Client: The site on this bacterial glyoxalase mixes greasy and aromatic side chains with charged ones, spread over strands and loops. How does a helical minibinder of 92 residues cover the nonpolar parts without stranding a charge?

The target sequence is MPRVVHFDISADDPERAATFYREVFGWRITKWQGPLDYWLVETGDSDEPCIGGGIARREKPSDGITNIIDVPSADEFAARVASQGGRIIKPKSAVPGVGYLVTCEDTEGNAFGIMESDEGAG

The starting binder is SGEQDELIARLVRRAERGDEFNGYFQILKALYDEAANTDDKEKKIKLYEQAIAFLERVLEIAEEQGMSERLLRRIRRQIRAAERVIERIKRQ

Computed backbone of the complex, before any changes:
Amino acid sequence: MPRVVHFDISADDPERAATFYREVFGWRITKWQGPLDYWLVETGDSDEPCIGGGIARREKPSDGITNIIDVPSADEFAARVASQGGRIIKPKSAVPGVGYLVTCEDTEGNAFGIMESDEGAG
Amino acid sequence: SGEQDELIARLVRRAERGDEFNGYFQILKALYDEAANTDDKEKKIKLYEQAIAFLERVLEIAEEQGMSERLLRRIRRQIRAAERVIERIKRQ
């Protein structure tokens, strides 16, 4: 059964959002010091099952929280999304050496991602 | 920095246990999403180069921490995959 495995929080002020989630829930939130402004969100200790995510700068006013759902086939589940009244916002793209990501929209206008793991993706 | 290395070490351990989506994948996804959002070939190449630099650091820490050969081979494949993307872009 496909599961939510990751979430991205869009923020107008990512450090303000990070402070909020740290203070309210004690999440470990670390700004990656690379060239992208991305904050990694850890919602549990390294030994505990959890759903982690990230915080990034909002690109569009309508962007909110986007879940990523792990699927056995990106092509099959993208077709299911479309057949059930959703739409494909961004077509399947390779995450090199990791898998394939499709960005979708549900019947309510909420964006989400589906991802197939494939070490051969390229 | 020590904070960044500690972060990477935690992400590596998660990937070793099979918790892929809470591992170093998160940084790769962010970089590759940004690369997909631009039409500028030079910017795309730079983002893939940054992913390789990140993965090289991941590999170093995974080796230092004694992670499995299975994980080390996976990281090396990911580096090669990103290198192949760069070569494809340069040939366009």

Consultant: We can follow that change by change, comparing each round with the reference, the best design so far. All structures and binding outcomes here are computational estimates, and none has been measured.

Client: The first round changes the binder's A to V at position 30, in helix 2.

Consultant: The alanine rests against the target's Y38. With valine, the design outperforms the start in silico and becomes the reference. V30 keeps that contact and also reaches the target's L36, so the branched side chain probably fills nonpolar space that a methyl group leaves open.

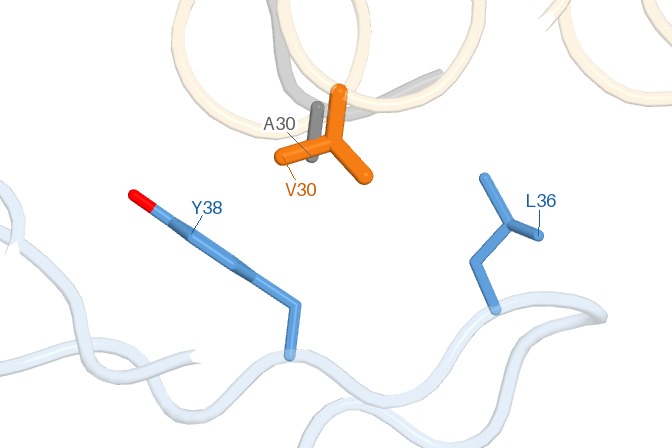
A to V at position 30 beside target L36 and Y38, with the old side chain gray, the new one orange and target residues blue. In every panel, a dashed line is a polar contact in that particular model; the text goes by what most predictions agree on, which may be fewer bonds.

Client: What about Q to W at position 4, in helix 1?

Consultant: The glutamine hydrogen-bonds to the target backbone at K31 and Q33 and lies against W32 and Q33. The change is expected to reduce affinity, so Q4 stays. Tryptophan retains only the W32 contact, and its ring apparently cannot make up for the lost hydrogen bonds.

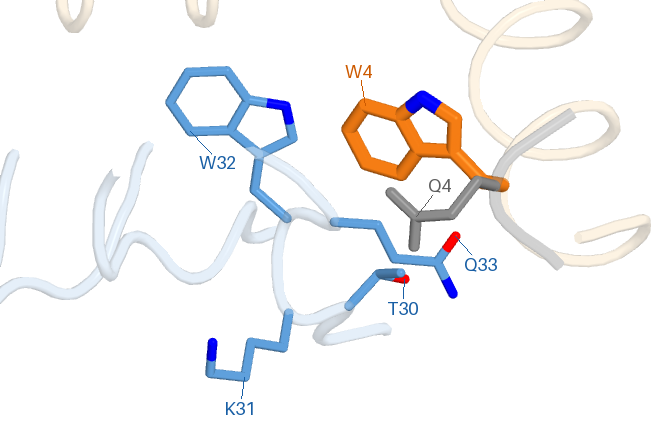
Q to W at position 4, with target T30, K31, W32 and Q33.

Client: And R to K at position 13, on the same helix?

Consultant: That arginine has no lasting contact with the target. By the model, binding is about as likely as before, and the reference stands. Lysine only grazes the target's S46, so there seems little to gain or lose here.

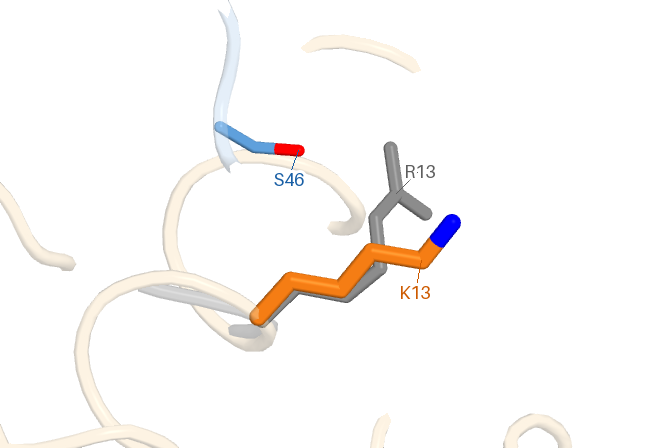
R to K at position 13, near target S46.

Client: Next come Q to P at position 26 and Q to D at position 50.

Consultant: Q26, in helix 2, contacts the target's H6 and L40, while Q50, in helix 3, meets its P35. Together the changes make the design more likely to bind, by the model, and both enter the reference. P26 adds the target's Y38 to its contacts, D50 stays against P35, and the binder's F54 regains a contact with target W32. Proline's compact ring may suit this patch, and it is often tolerated near the start of a helix, but neither change can be credited alone.

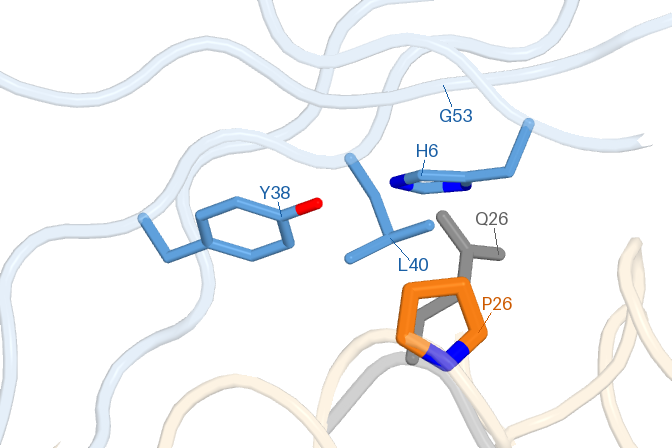
Q to P at position 26, with target H6, Y38, L40 and G53.

Client: How does F to Y at position 21 fare?

Consultant: This loop phenylalanine lies against the target's V5, D70 and M115. Tyrosine performs about equally in silico and is not kept. It holds those contacts and adds hydrogen bonds to target D70 and S117, which may only repay the cost of taking those polar groups out of water.

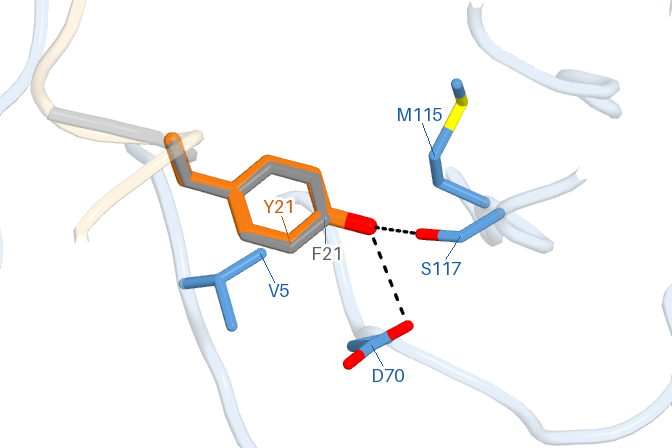
F to Y at position 21, with target V5, D70, M115 and S117.

Client: Take F to V at position 25, in helix 2.

Consultant: The ring contacts the target's V98 and M115. Expected affinity is essentially unchanged, so F25 remains. Valine keeps V98 and gives up M115, suggesting that a large ring is dispensable here.

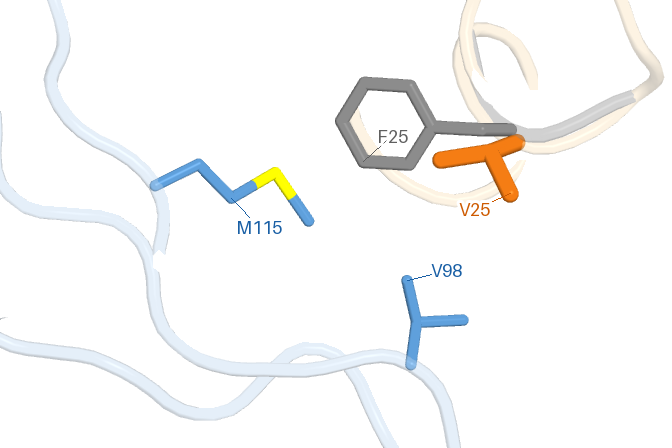
F to V at position 25, with target V98 and M115.

Client: What of K to L at position 29, with A to G at position 82?

Consultant: K29 forms a salt bridge with the target's D8 and runs alongside H6, I68 and L101. A82, in helix 4, just brushes target P96. The pair is no more or less likely to bind, by the model, and is left out. Leucine turns to the target's V95 and M115, while glycine stays marginal. New nonpolar contact may offset the lost salt bridge.

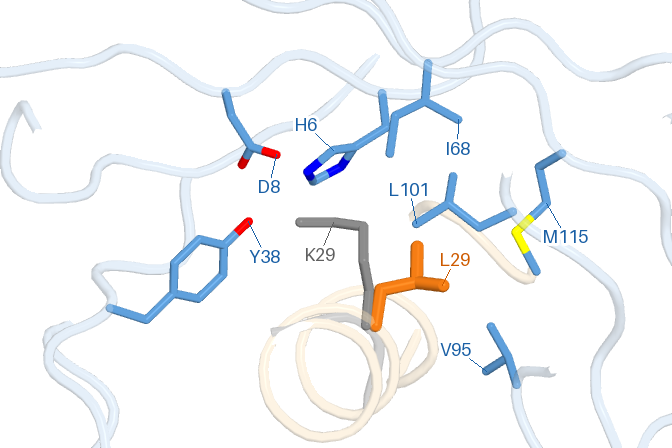
K to L at position 29, with target residues including D8, V95 and M115.

Client: Now P to V at position 26 and F to L at position 54.

Consultant: P26 sits against the target's H6, Y38 and L40, and F54, in helix 3, against W32. This design underperforms in silico, so both original residues stay. Valine has the same partners as proline, but leucine has no stable target contact. Losing the aromatic contact with W32 is a plausible cause, though valine's different backbone preferences could also matter.

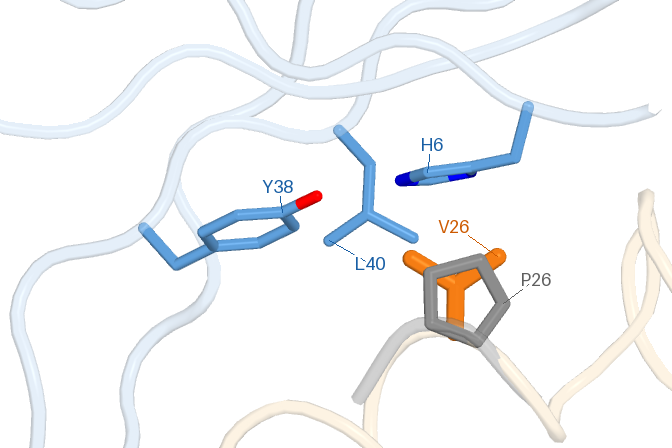
P to V at position 26, with target H6, Y38 and L40.

Client: What happens with Y to M at position 32 and R to H at position 77?

Consultant: The binder's Y32 covers target V95 and P96, and its R77, in helix 4, pairs with target E119. The design ties with the reference in silico and does not replace it. Methionine covers the same residues, while histidine hydrogen-bonds to the backbone of E119. Each seems an adequate substitute.

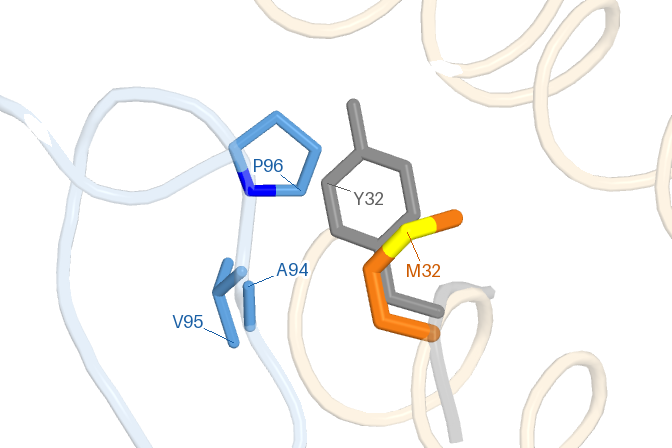
Y to M at position 32, with target A94, V95 and P96.

Client: Another round has I to D at position 27 and D to Y at position 33.

Consultant: Both are in helix 2, where I27 nestles against the target's W32 and L40, and D33 forms a salt bridge with K90. The pair is expected to reduce affinity sharply and is dropped. D27 hydrogen-bonds to target W32 but puts a charge against the same nonpolar surface. Y33 trades the salt bridge for contact with target L101 and a hydrogen bond to T103. The binder's N22 also loses its hydrogen bonds to the target backbone at C50 and G52. Burying a carboxylate is the likeliest penalty, although the changes are not separated.

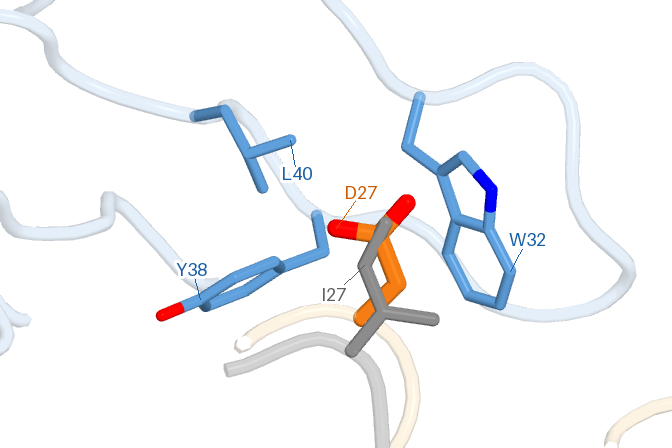
I to D at position 27, with target W32, Y38 and L40.

Client: How about E to D at position 20 and L to Y at position 47?

Consultant: E20, in a loop, skims the target's V98 and S117, and L47, in helix 3, skims L36. The model finds binding about equally likely, so neither is adopted. Aspartate falls out of contact and tyrosine settles against target L36. Both positions seem peripheral.

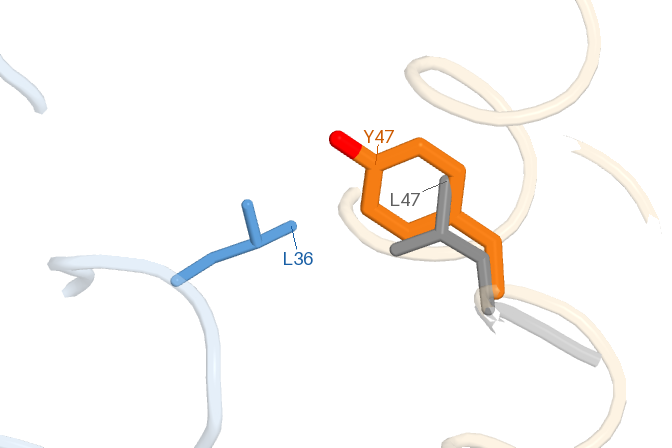
L to Y at position 47, beside target L36.

Client: Then R to N at position 17, with D to W at position 50?

Consultant: R17, in helix 1, touches the target's S46 and hydrogen-bonds to its backbone, while D50 meets target P35. Predicted affinity holds level, and the reference stays. Asparagine hardly reaches S46, and tryptophan spreads over target G34 and P35. A loss and a gain may cancel, or neither may matter much.

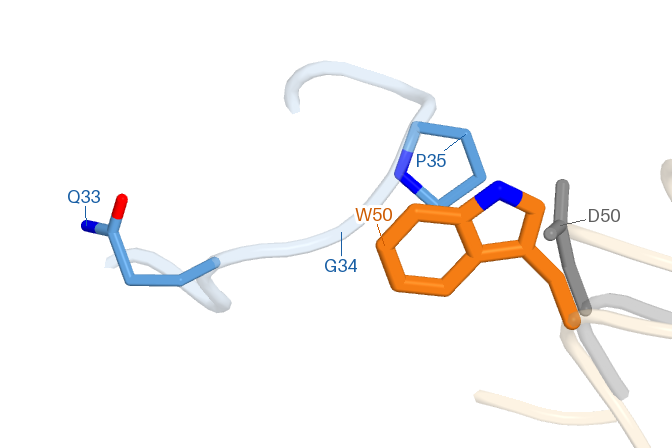
D to W at position 50, with target Q33, G34 and P35.

Client: What does K to R at position 29 do?

Consultant: The lysine, again, pairs with the target's D8 beside H6, I68 and L101. Arginine performs comparably in silico and is not carried forward. It preserves the salt bridge and hydrogen-bonds to target H6 and Y38, but the binder's P26 loses target Y38 and its V30 loses L36, which may balance things out.

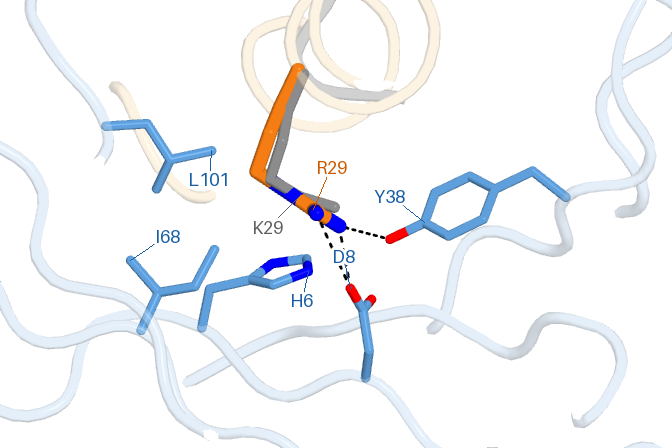
K to R at position 29, with target H6, D8, Y38, I68 and L101.

Client: Consider S to D at position 1 and R to Y at position 14.

Consultant: The terminal serine lightly touches the target's Q33. R14, in helix 1, forms a salt bridge with target E42 and a hydrogen bond to the backbone of G44. No real shift in affinity is expected, and neither change is kept. D1 hydrogen-bonds to target Q33, and Y14 to both E42 and the G44 backbone, so a neutral donor can apparently stand in for the charge.

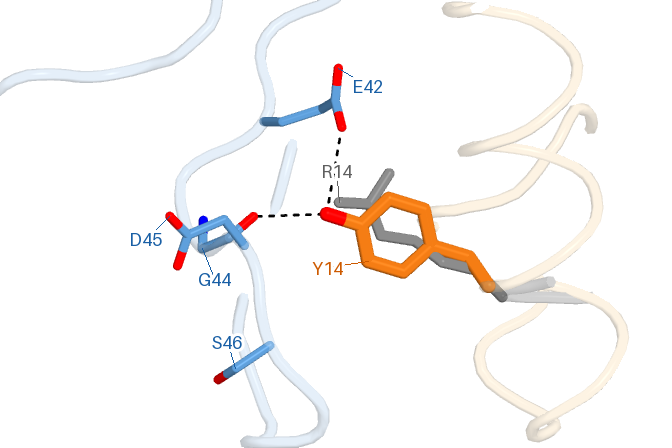
R to Y at position 14, with target E42, G44, D45 and S46.

Client: And K to I at position 29, with N to D at position 37?

Consultant: K29 has its salt bridge to target D8 and its nearby contacts, while N37, further along helix 2, only just reaches target K90. By the model, the design is about as likely to bind as the reference, which stands. Isoleucine contacts only the target's M115, and D37 forms a salt bridge with K90. One charge pair may compensate for the other, though the leucine round also suggests the D8 pairing is optional.

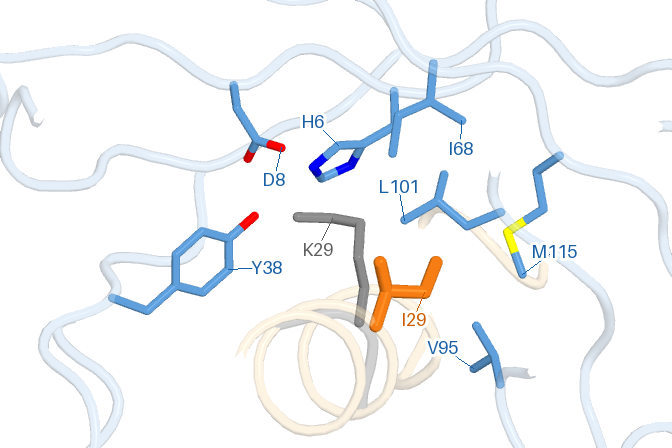
K to I at position 29, with target residues including D8, I68 and M115.

Client: What about Y to E at position 48, in helix 3?

Consultant: The tyrosine leans on the target's P96. In silico the result is a draw, so Y48 stays. Glutamate scarcely touches P96, perhaps at little cost because the binder's Y32, A81 and V85 also surround that proline.

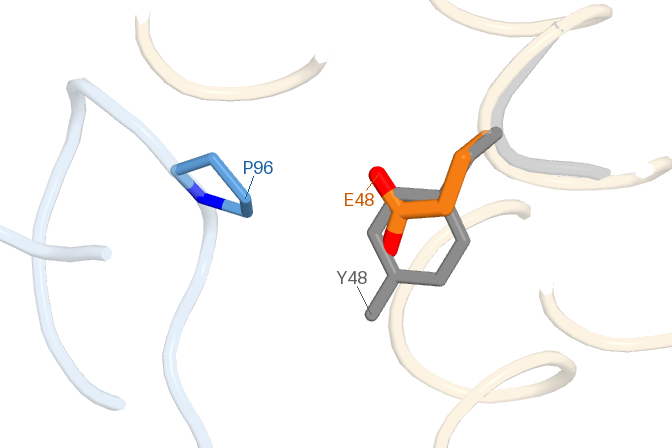
Y to E at position 48, beside target P96.

Client: How do F to M at position 25 and I to M at position 27 compare?

Consultant: F25 contacts the target's V98 and M115, and I27 its W32 and L40. Expected affinity is much the same, and the reference is retained. The methionine at 25 keeps only target M115, while the one at 27 keeps both partners. Nonpolar character seems to matter more here than exact shape.

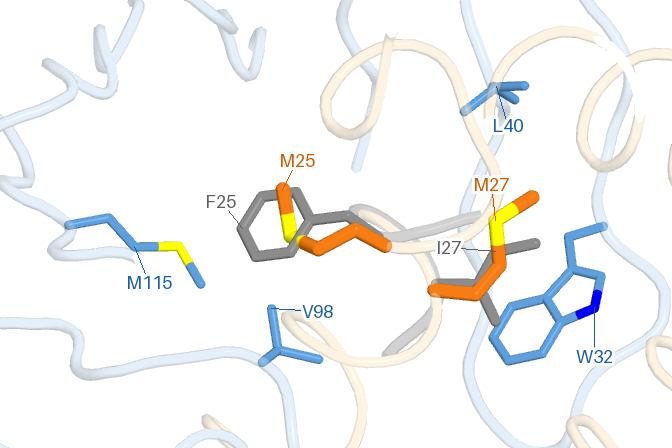
F to M at position 25 and I to M at position 27, with target W32, L40, V98 and M115.

Client: Which design comes out best overall?

Consultant: The one from round four, with A to V at position 30, Q to P at position 26 and Q to D at position 50. It far outperforms the start in silico, and its interface is predicted with confidence.

Its sequence is SGEQDELIARLVRRAERGDEFNGYFPILKVLYDEAANTDDKEKKIKLYEDAIAFLERVLEIAEEQGMSERLLRRIRRQIRAAERVIERIKRQ

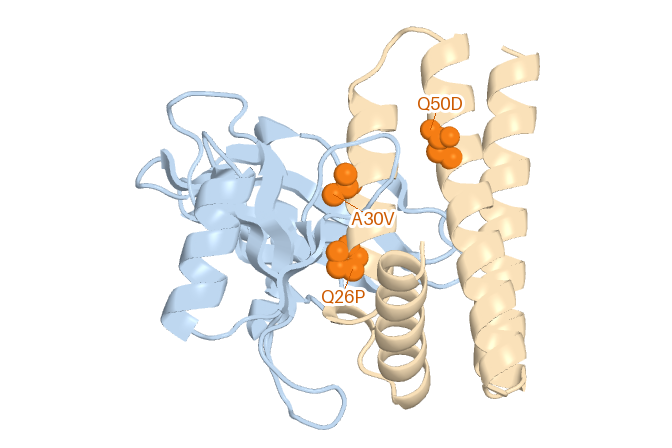
The whole final complex, with the target pale blue, the binder pale orange and side chains that differ from the start as orange spheres.

Client: So what does this target want from a binder?

Consultant: The predictions favor a nonpolar helix 2 face over the target's W32, L36, Y38 and L40. That means valine at binder position 30, isoleucine or methionine at 27, and probably proline at 26, supported by phenylalanine at 54. Around it, they favor Q4 hydrogen-bonding to the target backbone, and retaining N22's backbone bonds and D33's pairing with target K90, though those last two are not tested alone.

Binder positions 21, 25 and 32 accept the other aromatic or nonpolar side chains tried, 14 accepts a neutral hydrogen-bond donor, and 29 takes either basic or aliphatic residues. Extra hydrogen bonds alone bring no predicted gain. Avoid tryptophan at 4, and treat a charge at 27 or a smaller residue at 54 as risky, bearing in mind that each of those two comes with another change.